The starting design is a 118-residue nanobody for which modelling finds no reliable way of sitting on its target, a dihydrofolate reductase from Phyllobacteriaceae. All structures and binding effects described here are computed, not measured in a laboratory.

Target sequence: MKHTVVRVMCAIGQSGQLGLDGGLPWEGNRAPIYRADVARFFELTRGHVLLAGPKTIASVPDYARTDRELVVVRSSMDPEETLSRFAGRIVFIGGGPPVWDAYARFVSHWDITRLPYDGPADRWFNPNWLLGKT

Starting binder: EVQLVESGGGLVQPGGSLRLSCTASGMISGLNLMGWYRQAPGNQRELAATILGGGGTNYADSVKGRFTISRDKNTVYLQMNSLKPEDTAVYYCHLVNVPRGQPQVQYWGQGTQVTVSS

Computed backbone of the complex, before any changes:
Amino acid sequence: MKHTVVRVMCAIGQSGQLGLDGGLPWEGNRAPIYRADVARFFELTRGHVLLAGPKTIASVPDYARTDRELVVVRSSMDPEETLSRFAGRIVFIGGGPPVWDAYARFVSHWDITRLPYDGPADRWFNPNWLLGKT
Amino acid sequence: EVQLVESGGGLVQPGGSLRLSCTASGMISGLNLMGWYRQAPGNQRELAATILGGGGTNYADSVKGRFTISRDKNTVYLQMNSLKPEDTAVYYCHLVNVPRGQPQVQYWGQGTQVTVSS
Repeated sequence: MKHTVVRVMCAIGQSGQLGLDGGLPWEGNRAPIYRADVARFFELTRGHVLLAGPKTIASVPDYARTDRELVVVRSSMDPEETLSRFAGRIVFIGGGPPVWDAYARFVSHWDITRLPYDGPADRWFNPNWLLGKT
Repeated sequence: EVQLVESGGGLVQPGGSLRLSCTASGMISGLNLMGWYRQAPGNQRELAATILGGGGTNYADSVKGRFTISRDKNTVYLQMNSLKPEDTAVYYCHLVNVPRGQPQVQYWGQGTQVTVSS
């Protein structure tokens, strides 16, 4: 029996910062540690399914759009039914937070990088996601 | 490998206060979430409060404003004020370790009884 493997890869700041103004809080920061995190994300998700909200999928850079399957999800879609479409695949849930709220109970593995970012944010990691809750 | 040792439970009258503590031994480096769950007789175990290393907190609605979670490295504290009979439960310390690139691991304490009764 094949089943869908559901994973999350994300990065957070020192206080759990996840987003700012529709993007990453450290967006535009040239320091190697932030750039390496982005590179690691697209390398480890290559060849797999990236399932995320419309804004997140739209932000995927051109170099990463041809070597993985990009799937847009919307609030009208049932998560379990949606995931059943990818039996035998690895699906990475790419956020944002409402998508993680809807899919957390299906995630078998969280790969979380904690970056040295200590600045402002308007979206925050929800610890309940690690427990499959909202 | 990781052991959680809770203390601070007991019997208290309604409106009283208790302070729980939990120390993790054998702590693994990396991201970890510590917190408290509680289980009243006949109920499912439920979240009371959690805290990330670095300070992000989350509370159940039923305890907001009355309970305060805090953390010093591998020790987590739960300050419980304005206690009510419905807070009577076994309180379990909980730790989730999330190593980069590896499966997360959860650990539970043995539990400490909190009884709120006149």

Residues are numbered sequentially along each chain, not by an antibody scheme. Each variant is made from the template, the best design so far, and compared with it.

G to I at position 56, in the binder's CDR2 loop, gives what is likely a far better binder than the starting design. Glycine has no side chain to bury, whereas isoleucine rests against target S15, G16 and P127. This added nonpolar surface plausibly helps the loop settle in one place. The variant becomes the template.

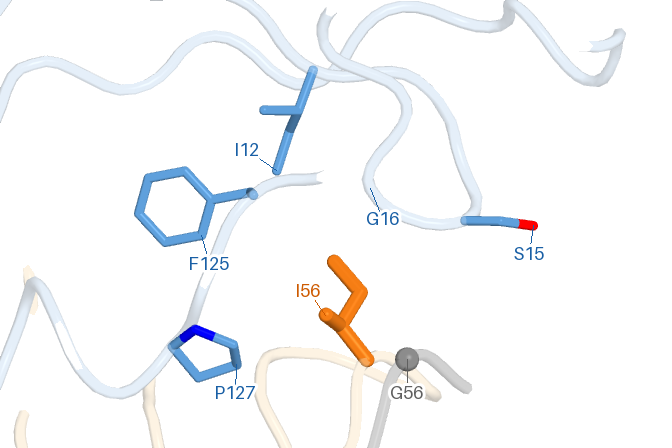
G to I at binder position 56, with the old residue gray, the new one orange, and target I12, S15, G16, F125 and P127 blue. These views use one predicted model apiece and draw its polar contacts as dashes; some don't hold up in repeat predictions, and the text doesn't count them.

If G to R at position 101 is applied to CDR3, binding is predicted to go down. The glycine's backbone hydrogen-bonds to the backbone of target W110. Arginine gives up this bond and brings a positive charge near target R40, both probable costs. Contact with target H109 also shifts, from packing by binder P103 to a backbone hydrogen bond from Q102. The template keeps G101.

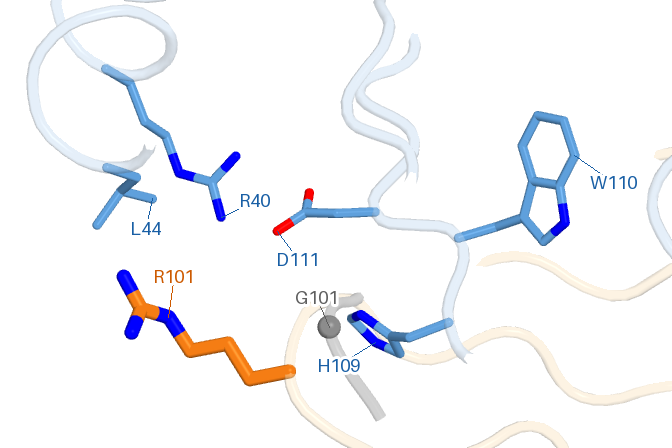
G to R at position 101, with target R40, H109, W110 and D111.

With G to R at position 55 installed, the design is expected to prove a superior binder. This CDR2 glycine makes no lasting contact, but arginine lies against target Q14, hydrogen-bonds to S15 and forms a salt bridge with D118. Here its long, positively charged side chain appears to find suitable polar and acidic partners. R55 joins I56 in the template.

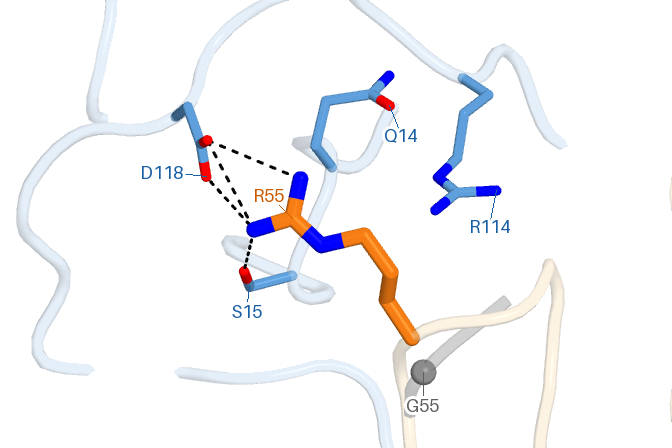
G to R at position 55, with target Q14, S15, R114 and D118.

Carrying L to V at position 52 and G to V at position 101, the binder is greatly impaired in predicted binding. In CDR2, leucine reaches the hydrophobic target residues F125 and L130, while the shorter valine meets P127 instead. V101 loses the backbone bond to target W110 and only grazes H109. Nearby, the backbones of binder R100 and Q102 gain hydrogen bonds to target H109, but binder P103 leaves that residue and Q104 loses its bond to target L130. Either mutation could be responsible, and neither is kept.

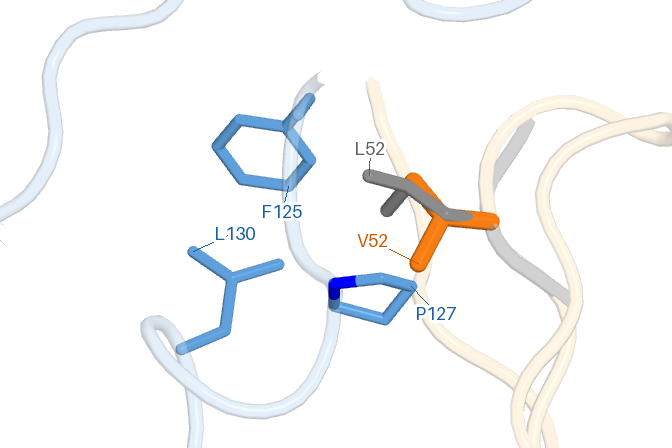
L to V at position 52, with target F125, P127 and L130.

G to S at position 53, in CDR2, likely makes a poorer binder than the template. Serine preserves the glycine's backbone hydrogen bond to target R114 and adds side-chain bonding and packing with the same residue. The contacts therefore do not explain the decline. The loop may need a backbone shape that glycine adopts more easily, and G53 stays.

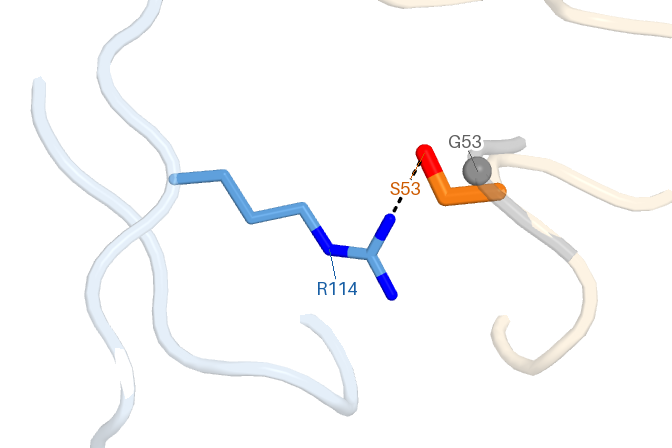
G to S at position 53, with target R114.

If G to Q at position 53 is applied, computed binding falls sharply. Glutamine leans on target R114, but the backbone hydrogen bond disappears. Since serine keeps that bond and still fares worse than glycine, the shared problem may be accommodating a side chain here at all. The mutation is discarded.

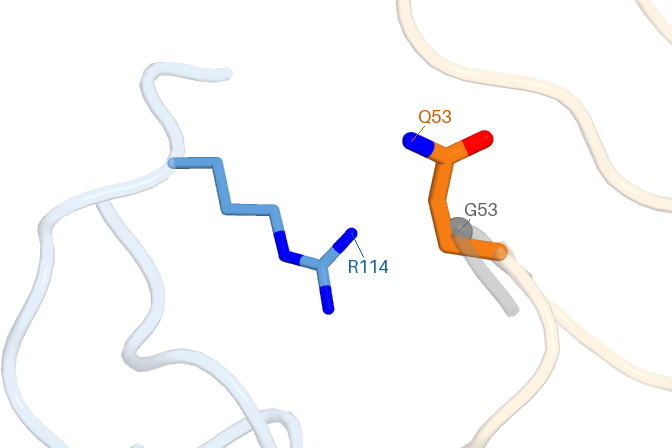
G to Q at position 53, with target R114.

With R to W at position 55 installed, the binder is predicted to be inferior. Tryptophan lies against target R114, abandoning the arginine's contacts with target Q14, S15 and D118. Aromatic bulk seems a poor exchange for a hydrogen bond and a salt bridge, so R55 remains.

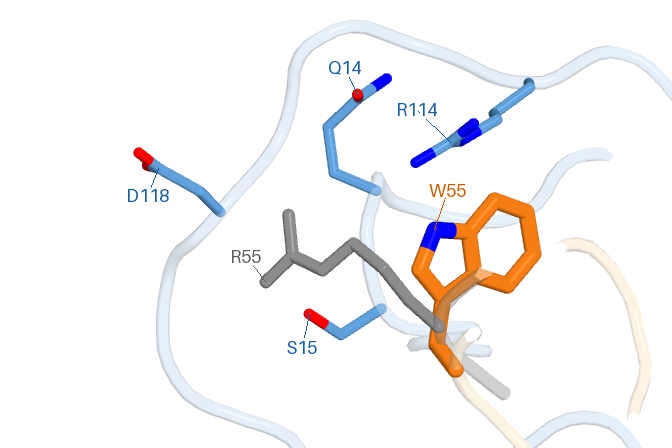
R to W at position 55, with target Q14, S15, R114 and D118.

Carrying I to L at position 56 and G to Y at position 101, the variant is modelled as binding far more weakly. Leucine, branched farther from the backbone than isoleucine, keeps target P127 but trades S15 and G16 for F125. Binder L33 also comes against target P127. Tyrosine hydrogen-bonds to target R40 but, like arginine and valine at this position, forfeits the backbone bond to target W110. That recurring loss is suggestive, although the two mutations cannot be separated. Both are dropped.

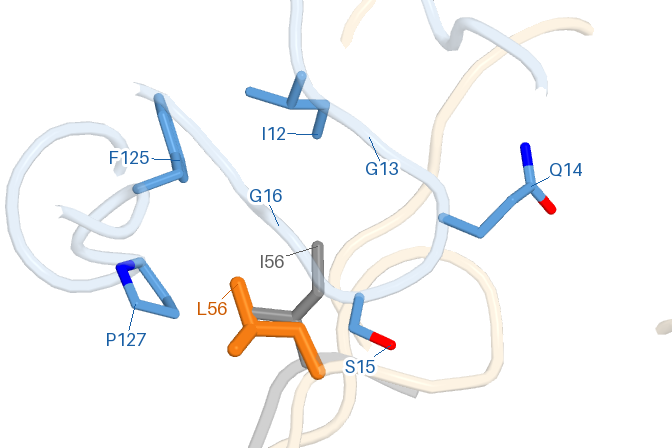
I to L at position 56, with target S15, G16, F125 and P127.

T to M at position 50 with G to S at position 53 leaves the binder likely on par with the template. In CDR2, threonine only brushes target P127, whereas the longer methionine fits against P127, N128 and L131. S53 retains the backbone bond to target R114, and binder R55 now sits near that residue's like charge. Because the serine alone is unfavorable, methionine's packing may be offsetting it. The template is unchanged.

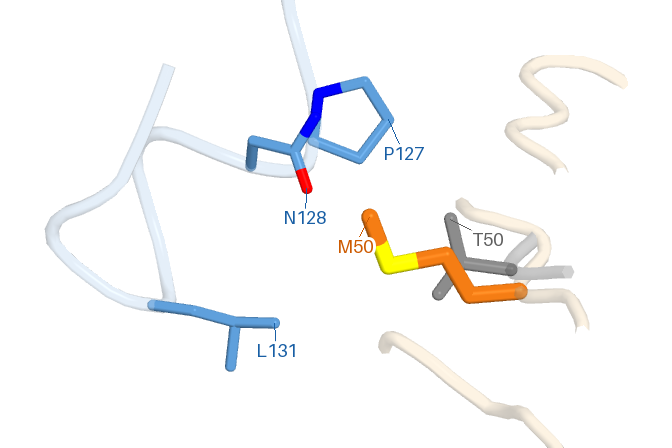
T to M at position 50, with target P127, N128 and L131.

If L to Y at position 52 is applied, binding is expected to drop steeply. Tyrosine keeps target F125 and L130 and adds I12 and P127. Binder L33 also gains target P127, while binder R55 slips off target Q14. More contact need not mean a better fit: the larger, more polar side chain may displace its neighbors. L52 is retained.

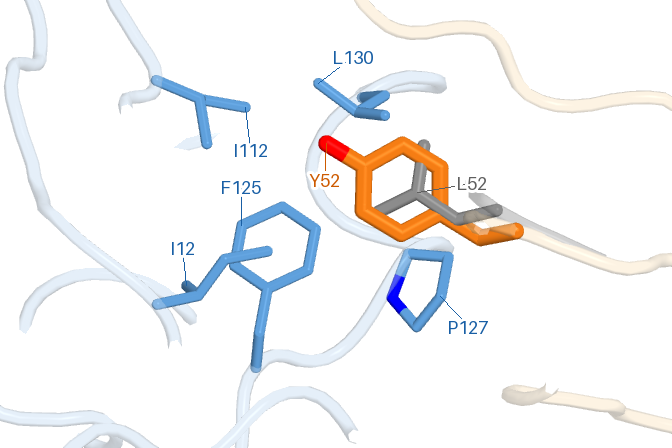
L to Y at position 52, with target I12, F125, P127 and L130.

With P to L at position 103 installed, the prediction is an equivalent binder. Both nonpolar side chains rest on target H109, which suggests that this CDR3 contact does not depend on proline's ring. The template keeps P103.

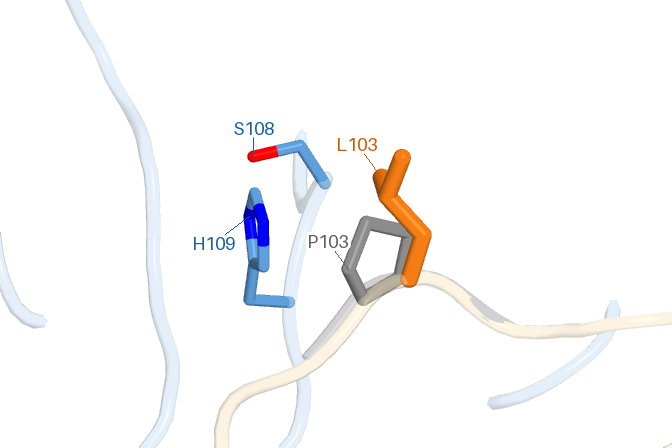
P to L at position 103, with target S108 and H109.

Carrying G to R at position 53 and P to G at position 99, the binder is severely impaired in computed binding. R53 loses the backbone bond to target R114 and presses a like charge against it. Position 99, in CDR3, only skims target W110 as either residue. Binder Q104 exchanges its hydrogen bond to target L130 for packing against H109 and W110. Neither mutation is carried forward.

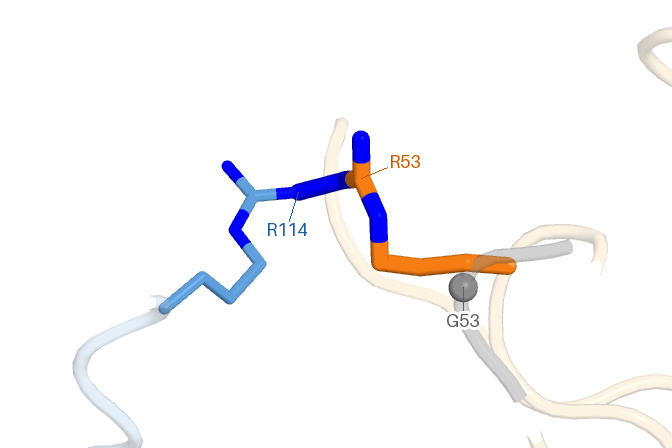
G to R at position 53 in the double variant, with target R114.

G to R at position 53 alone likely gives a poorer binder than the template. Arginine again loses the backbone bond and lies against the positive target R114. Packing on target I12 and hydrogen bonds to the backbones of G13 and L115 apparently fail to compensate, as do added contacts from binder R55 to target Q14 and S15. The decline is smaller than in the double variant, hinting that binder P99 contributes, perhaps by stiffening CDR3. G53 stays.

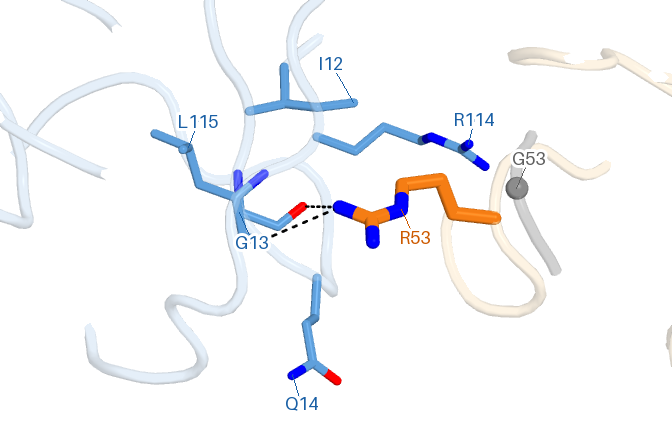
G to R at position 53, with target I12, G13, R114 and L115.

If R to I at position 100 is applied, predicted binding goes down. This CDR3 arginine forms a salt bridge with target D111 and a hydrogen bond with T113, while isoleucine merely rests against D111. The polar interactions seem to outweigh the arginine's closeness to target R40, and the template keeps R100.

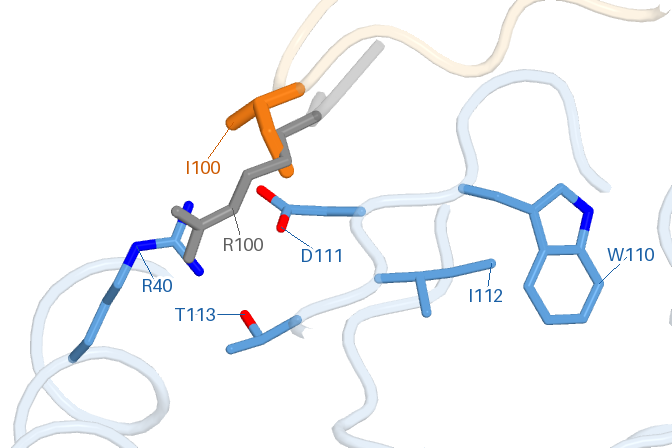
R to I at position 100, with target R40, D111 and T113.

With N to Y at position 58 and Q to R at position 104 installed, the binder is expected to prove superior. In CDR2, asparagine touches target P127 and hydrogen-bonds to N128; tyrosine gives up the bond but spreads across N126, P127 and N128. In CDR3, arginine keeps the glutamine's bond to the backbone of target L130, adds one to the backbone of V107, and lies along W110 and L130. Binder framework residue L47 gains contact with target L131, while binder R55 sits near the like charge of target R114. Broader coverage plausibly explains the gain, though neither mutation can be credited alone. Both are kept.

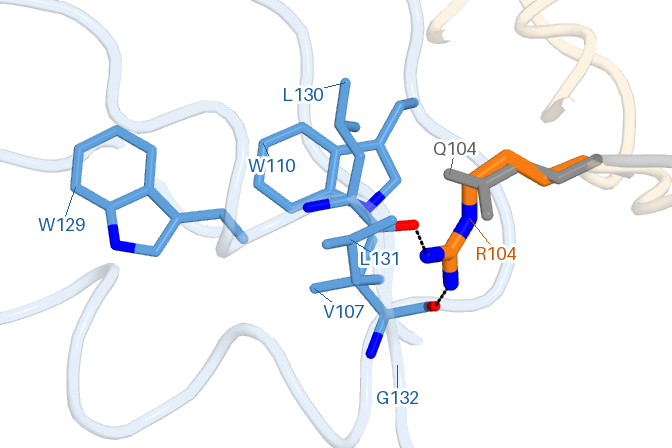
Q to R at position 104, with target V107, W110 and L130.

This variant is the best design overall. It carries R55, I56, Y58 and R104, has a confidently modelled interface, and is predicted to bind far better than the start.

Final binder: EVQLVESGGGLVQPGGSLRLSCTASGMISGLNLMGWYRQAPGNQRELAATILGGRITYYADSVKGRFTISRDKNTVYLQMNSLKPEDTAVYYCHLVNVPRGQPRVQYWGQGTQVTVSS

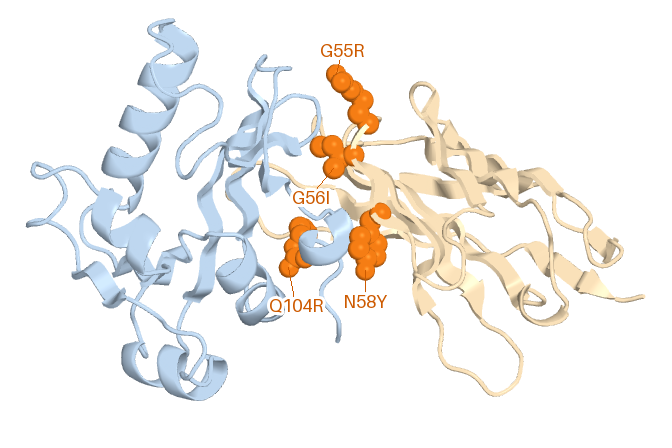
The final complex, with the target pale blue, the binder pale orange, and side chains that differ from the start as orange spheres.

The predictions favor a binder that covers the target's hydrophobic F125, P127, L130 and L131 with well-fitted nonpolar side chains, here binder L33, L47, L52, I56 and V98. Isoleucine at 56 gives the largest single gain. Around this patch they favor arginines at binder positions 55 and 100, paired with target D118 and D111, and the combination of an aromatic Y58 with an R104 that reaches the target backbone. Binder position 103 accepts proline or leucine, and position 50 may have room for methionine.

They disfavor replacing binder G53 or G101, exchanging the salt-bridging arginines for hydrophobic residues, and enlarging L52 to tyrosine. Shortening L52 and removing P99 are also suspect, though each appears only alongside another mutation. On this surface, added contacts seem to help only when the loops can accommodate them.